The target is a NUDIX hydrolase from Streptomyces: MDDDARRAWSRTVAYFRCLDEHATHRHHFRHTDEDGNHWYFEAVPDRDELVVIKQPEVTGSGRLLRYSWQHLEDAHGFLTDQPIDPAEDPVETVTAEEFGRVWAG

Our starting binder is a nanobody of 123 residues: EVQLVESGGGVVQPGRSLRLSCAASGFTLRKFRMHWVRQAPGKGLEWIGNIALLDFTNYNPSLKSLVTISRDDSTNTLYLQMNSLRAEDTAIYYCARSPEFSTRRGIEYFAYWGKGTLVTVSS

Predicted starting complex, target first:
Amino acid sequence: MDDDARRAWSRTVAYFRCLDEHATHRHHFRHTDEDGNHWYFEAVPDRDELVVIKQPEVTGSGRLLRYSWQHLEDAHGFLTDQPIDPAEDPVETVTAEEFGRVWAG
Amino acid sequence: EVQLVESGGGVVQPGRSLRLSCAASGFTLRKFRMHWVRQAPGKGLEWIGNIALLDFTNYNPSLKSLVTISRDDSTNTLYLQMNSLRAEDTAIYYCARSPEFSTRRGIEYFAYWGKGTLVTVSS
């Protein structure tokens, strides 16, 4: 990874970390895709968007993939940079308890 | 309706530079990771790179010294700058986007593709 890429990565980590550390209210969502993968999201407000800061995915085979500022990406996937719009997006609200159970594994 | 339209291809001499465009409509470009992919005649798809949150870019290591991906949020347009073009860079060039909320890696997961723009590098 060259120096420009390291700087961009560091800014990305800092951005999500700041949101996680200063959040006063957290929203939790689920999206189930056509293949039976369950995508979960913990999102917090940033200006007029809901930004995803934690993202567990339970694959159709039952594998848990977890993304956050501590683990932005790996060979299997990455933390989404797509904000959630609950009015337009195919997501459903879930409880913090349900999200926490999925996140913990 | 999600649409991606590539342009800027054509015939160029070896050693020259070329900038391709990908006009996006039906979604806000900056909210998604956007990819460039190419296919040389008779070959498979080759991932070139992407641009993501905060303009973070990743490139195919074999191409990273030759290409730069950027975007213009005001025109909802993705760009691929290619330098020092060689005959082996002759290919159809595509821009692509993943499905909503999918963060799976791999070309096989891209849901939206442009029709491509042909770049021919010949003397």
């Amino acid at each position: 990874m060259d120096d420009d890429a390291r700087r961009a990565w560091s800014r990305t980590v800092a951005y999500f970390r700041c949101l996680d550390e200063h959040a006063t209210h957290r929203h939790h969502f689920r999206h189930t895709d056509e293949d039976g993968n369950h995508w979960y999201f913990e999102a917090v407000p940033d200006r007029d968007e809901l930004v995803v800061i934690k993202q567990p995915e339970v694959t159709g085979s039952g594998r848990l993939l977890r993304y956050s500022w501590q683990h932005l990406e790996d060979a299997h996937g990455f933390l989404t940079d797509q904000p959630i719009d609950p009015a337009e997006d195919p997501v459903e609200t879930v409880t913090a308890e349900e999200f926490g159970r999925v996140w913990a594994g | 309706e999600v649409q991606l339209v590539e342009s800027g291809g054509g015939v160029v001499q070896p050693g020259r530079s070329l900038r391709l465009s990908c006009a996006a409509s039906g979604f806000t470009l900056r909210k998604f990771r956007m990819h460039w992919v190419r296919q040389a005649p008779g070959k498979g798809l080759e991932w070139i790179g992407n641009i993501a949150l905060l303009d973070f870019t990743n490139y195919n290591p074999s191409l990273k010294s030759l290409v730069t991906i950027s975007r213009d949020d005001s025109t909802n347009t993705l760009y691929l700058q290619m330098n020092s073009l060689r005959a082996e860079d002759t290919a159809i060039y595509y821009c692509a986007r993943s499905p909503e909320f999918s963060t799976r890696r791999g070309i096989e997961y891209f849901a939206y593709w442009g029709k491509g723009t042909l770049v021919t590098v010949s003397s």

Let's begin with the site, numbering each chain sequentially rather than by an antibody scheme. The binder's CDR3 lies across the target's W39, F41 and F78, its CDR2 meets the helix carrying the target's A8 and W9, and its CDR1 sits by the target's Q82 and P83. Basic binder residues pair with the target's E49, E57 and E73. All the structures and binding effects I describe are computed predictions, with no laboratory measurement behind them.

We start with S98N, in CDR3. The way I read the prediction, this is a large gain for binding. Serine has no steady partner, and asparagine only grazes the target's F78. Nearby, binder S102 settles against target W39 and binder R105 gains a backbone hydrogen bond with target H76, while binder R104 loses its bond to target N37. I infer that the larger residue helps position the loop. This becomes the working design, on which we build.

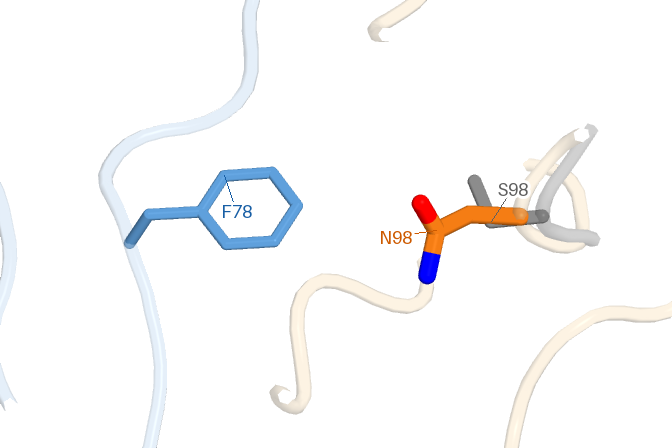
S98N beside target F78, with the old side chain gray, the new one orange and the target blue. Throughout, dashed lines are the polar contacts of just the one model drawn; only those that persist from model to model count as bonds in the text.

Next is F56Y, in CDR2, which the model classes as affinity-enhancing. Both rings rest on the target's A8 and W9, and binder F101 loses touch with target I84. Tyrosine adds a hydroxyl capable of hydrogen bonding, but this round's contacts don't explain the gain. We keep it.

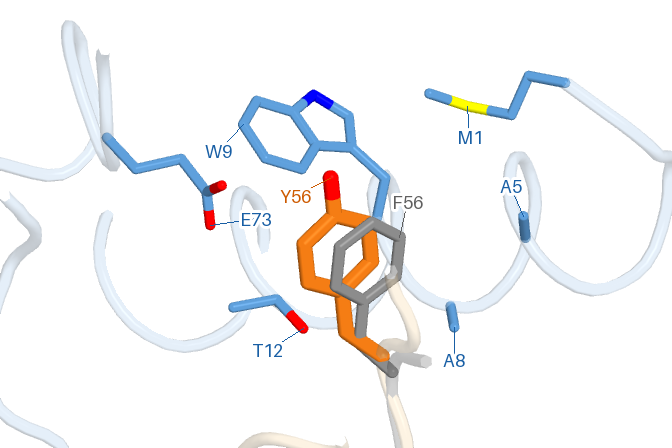
F56Y with target residues including A8, W9 and E73.

Now R33F, in CDR1. According to the prediction, it makes the binder far worse at holding the target. Arginine lies against the target's F78 and forms a salt bridge with E73. Phenylalanine keeps F78 and reaches D81, but cannot pair with an acid. Binder Y56 and N58 pick up hydrogen bonds to E73, apparently a poor substitute for the charge. R33 stays.

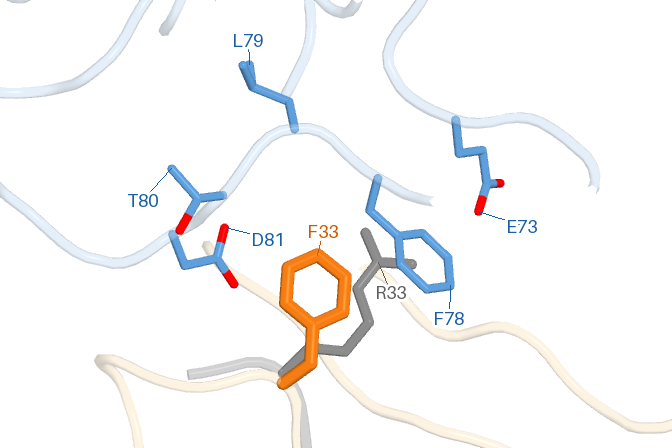
R33F near the target's E73, F78 and D81.

Per the model, binding after L54F, in CDR2, moves neither up nor down. In the working design, leucine touches the target's Y15, whereas phenylalanine also covers R11 and T12. Covering more of this helix seems to bring little, and we retain leucine.

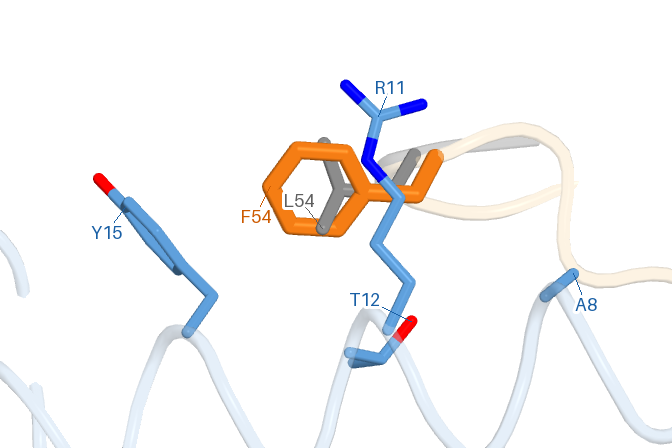
L54F alongside target A8, R11, T12 and Y15.

Back in CDR1, we try K31H. As I see it, this is a predicted gain for binding. Lysine's salt bridge to the target's E49 becomes a histidine hydrogen bond, while the backbone bond to Q82 and the contact with P83 persist. Binder F101 also regains target I84. Perhaps a compact polar ring suits the spot beside the proline better than a flexible chain. The change carries forward.

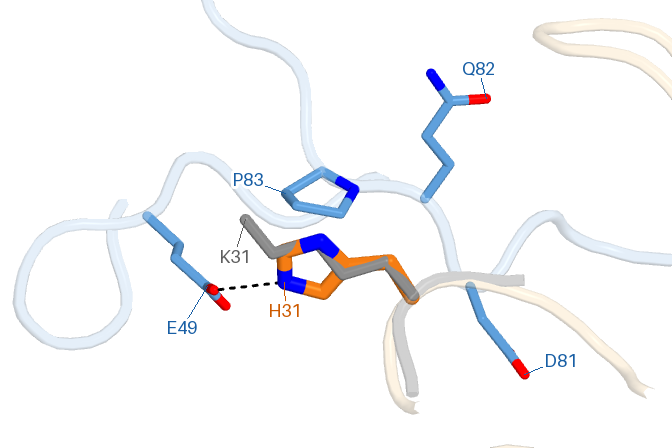
K31H among target E49, D81, Q82 and P83.

The CDR3 change T103N falls in the affinity-neutral class, as computed. Threonine hydrogen-bonds to the target's Q55 and nestles against F78 and T80. Asparagine touches Q55 without that bond and gives up T80, but preserves the bonds to the F78 backbone, which may matter more. We stay with threonine.

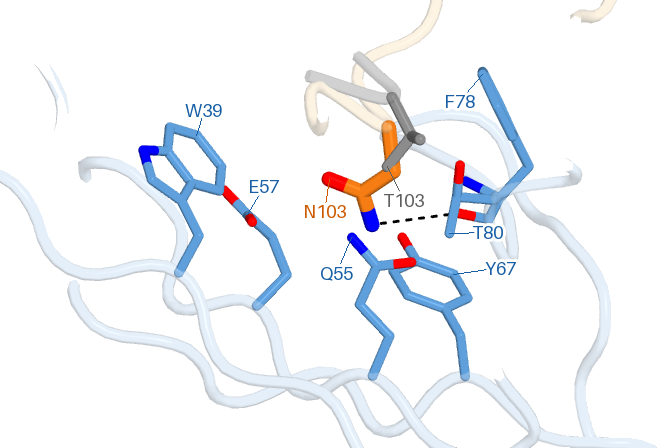
T103N with the target's Q55, F78 and T80 among its neighbours.

What about T103W? According to the prediction, it leaves the binder no better or worse at holding the target. Tryptophan extends to the target's W39 and F41 and hydrogen-bonds to T80 instead of Q55, keeping the backbone pairing with F78. However, binder F101 loses target Q82 and I84, so gains and losses may cancel. Threonine remains.

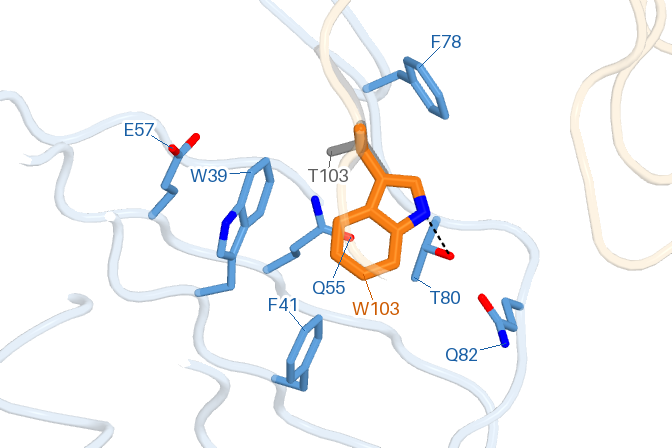
T103W amid target W39, F41, Q55, F78 and T80.

We return to an earlier position with N98L. Relative to the working design, modelled binding holds level. Leucine sits against the target's F78, which asparagine only brushes, while binder S102 slips off target W39. This suggests that the amide itself is dispensable here. We keep N98.

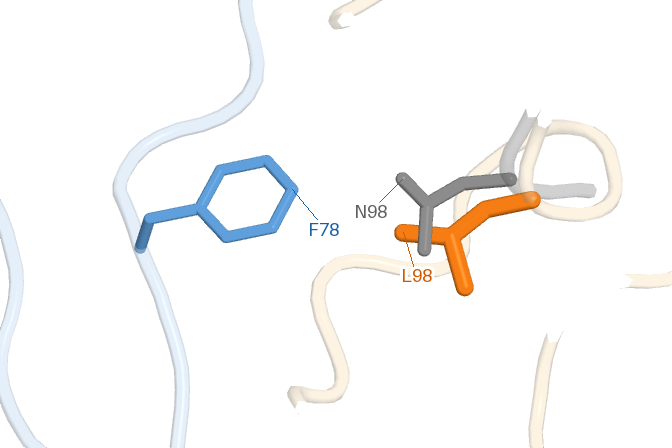
N98L next to the target's F78.

Further along CDR3 comes R104N, which I read as a predicted loss for binding. Arginine lies along the target's W39 and forms a salt bridge with E57. The short, neutral asparagine merely skims those residues, along with H76 and F78. Lost reach, lost charge or both could be responsible, and arginine stays.

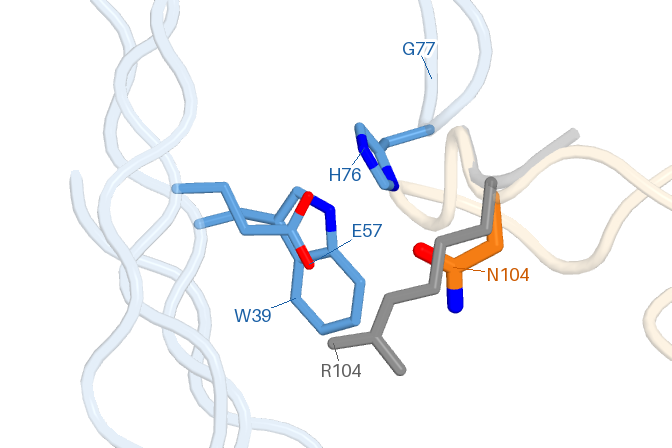
R104N facing target W39, E57, H76 and G77.

For L53R, in CDR2, the predicted classification is affinity-neutral. Leucine contacts the target's Y15 and D81, with backbone hydrogen bonds to T12 and D81. Arginine holds on to D81 and trades the helix contacts for a salt bridge with target E49. It looks like an even exchange, so we continue with leucine.

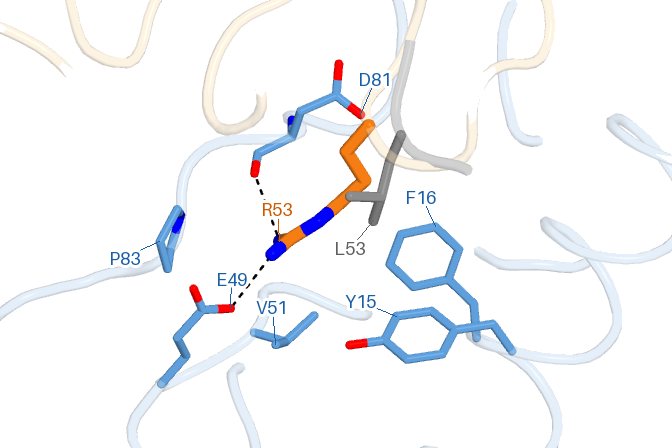
L53R with target residues including Y15, F16, E49 and D81.

Now take F101R, in CDR3. The prediction has the binder holding the target about as well as before. Phenylalanine occupies a largely hydrophobic pocket lined by the target's H31, F41, Q82, I84, D89, P90 and V91. Arginine gives up F41, I84 and V91, but adds a salt bridge to D89 and hydrogen bonds to Q82 and the P83 backbone. These plausibly compensate. We don't adopt it.

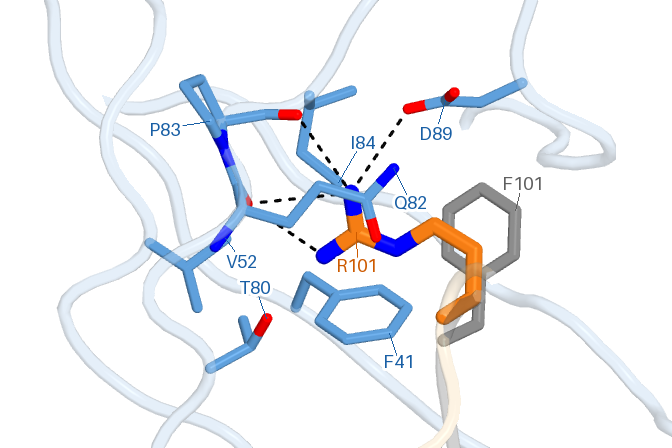
F101R near target F41, Q82, P83, I84 and D89.

Per the model, binding after Y56P shifts in neither direction. By now, the working design's tyrosine touches the target's W9 and hydrogen-bonds to E73. Proline loses E73 and rests on A8 and W9. Phenylalanine had those same partners, so the contacts don't tell us why proline matches tyrosine. Y56 stays.

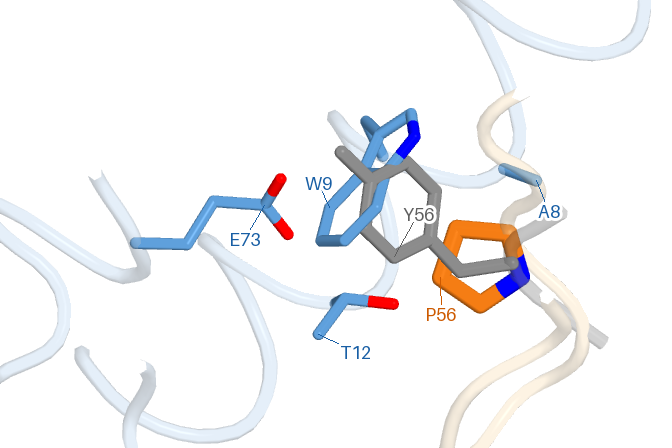
Y56P beside the target's A8, W9, T12 and E73.

Then comes R104K. The way I see it, this is a non-event for predicted binding. Lysine keeps the contact with target W39 but lacks arginine's salt bridge to E57. Recalling asparagine, I infer that a long, positive side chain reaching W39 matters more than that particular bridge. We retain arginine.

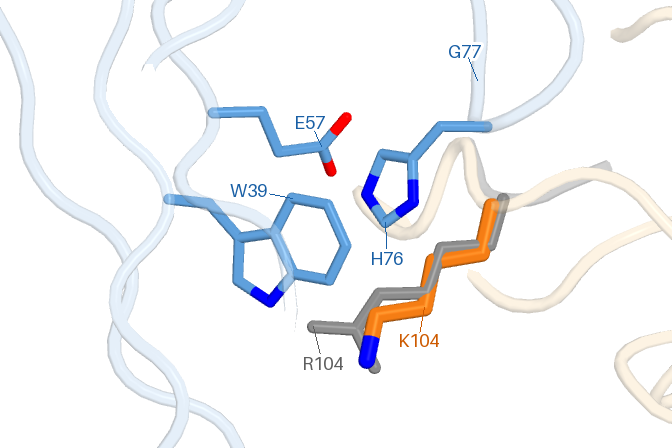
R104K with target W39, E57, H76 and G77.

Our next round tests F101L, and the model classes it as affinity-enhancing. Leucine keeps the backbone bond to target Q82 and all of phenylalanine's pocket partners except I84. No new contact accounts for the gain, though a smaller, branched side chain may fit more comfortably than either the ring or arginine. L101 joins the working design.

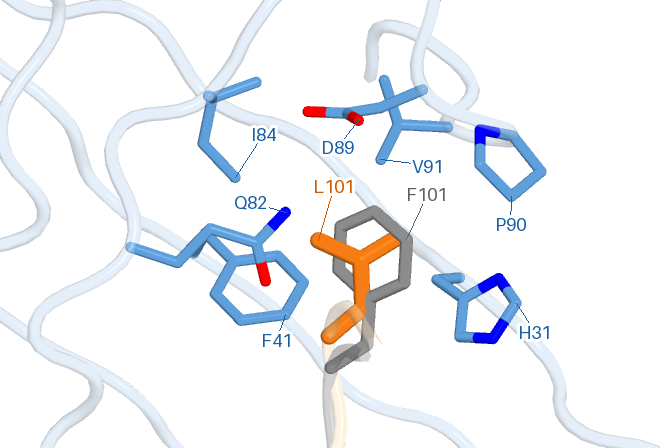
F101L among the target's H31, F41, Q82, I84, D89, P90 and V91.

According to the prediction, N98Y makes the binder's hold neither stronger nor weaker. Asparagine now rests against the target's F78, and tyrosine does likewise. New links from binder R33 to target D81 and from binder N58 to target E73 bring no evident benefit. Asparagine stays.

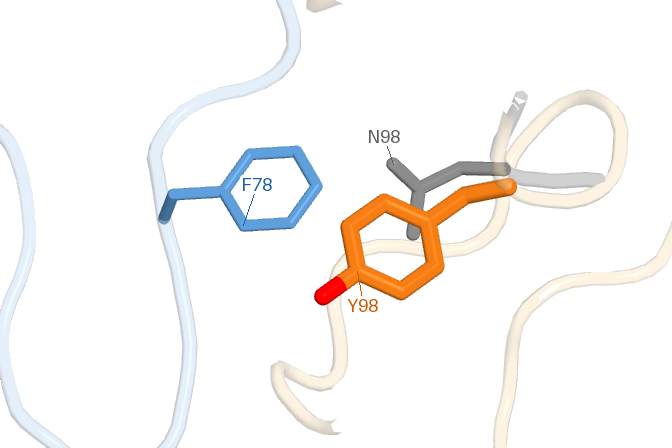
N98Y alongside target F78.

With D55E, in CDR2, modelled binding stays about where it is. Aspartate grazes the target's A8, and the longer glutamate also brushes R11 without forming a salt bridge. The position seems too peripheral for the extra length to count, and we keep aspartate.

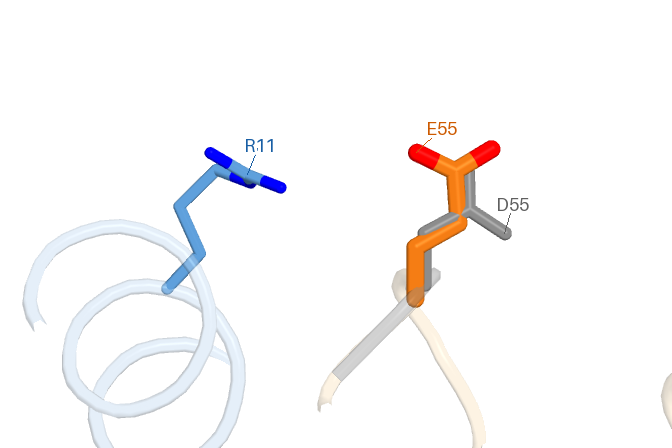
D55E near the target's R11.

The best design overall therefore carries K31H, F56Y, S98N and F101L, and is predicted to bind far better than the start. Here is its sequence: EVQLVESGGGVVQPGRSLRLSCAASGFTLRHFRMHWVRQAPGKGLEWIGNIALLDYTNYNPSLKSLVTISRDDSTNTLYLQMNSLRAEDTAIYYCARNPELSTRRGIEYFAYWGKGTLVTVSS

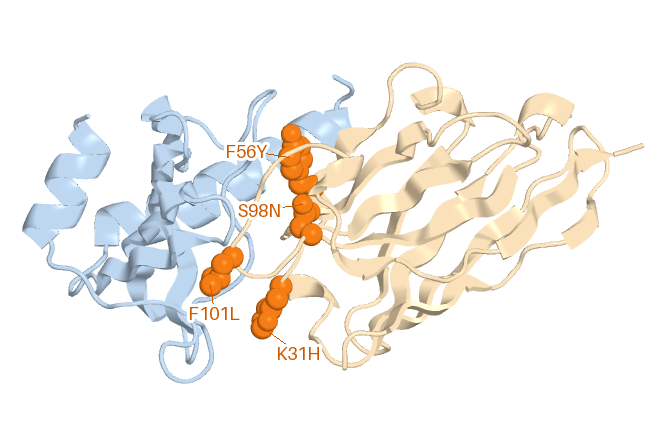
The whole final complex, with the target pale blue, the binder pale orange and the side chains that differ from the start as orange spheres.

So what does this target want? The predictions favor a CDR3 that hydrogen-bonds through its backbone to the target's H76, F78 and Q82. At binder position 98, they favor something larger than serine beside F78, with asparagine, leucine and tyrosine doing about equally well. At 101, leucine suits the pocket better than phenylalanine or arginine. Position 103 accepts threonine, asparagine or tryptophan, while 104 prefers a long, basic side chain against target W39.

In the other loops, the predictions favor arginine at binder position 33 to pair with target E73, histidine at 31 beside target E49 and P83, and tyrosine over phenylalanine at 56, where proline also serves. They argue against replacing R33 with an uncharged ring or shortening R104 to asparagine. And they offer no reward for the extra bulk tried at 54 and 103, where touching more of the target leaves predicted binding about the same.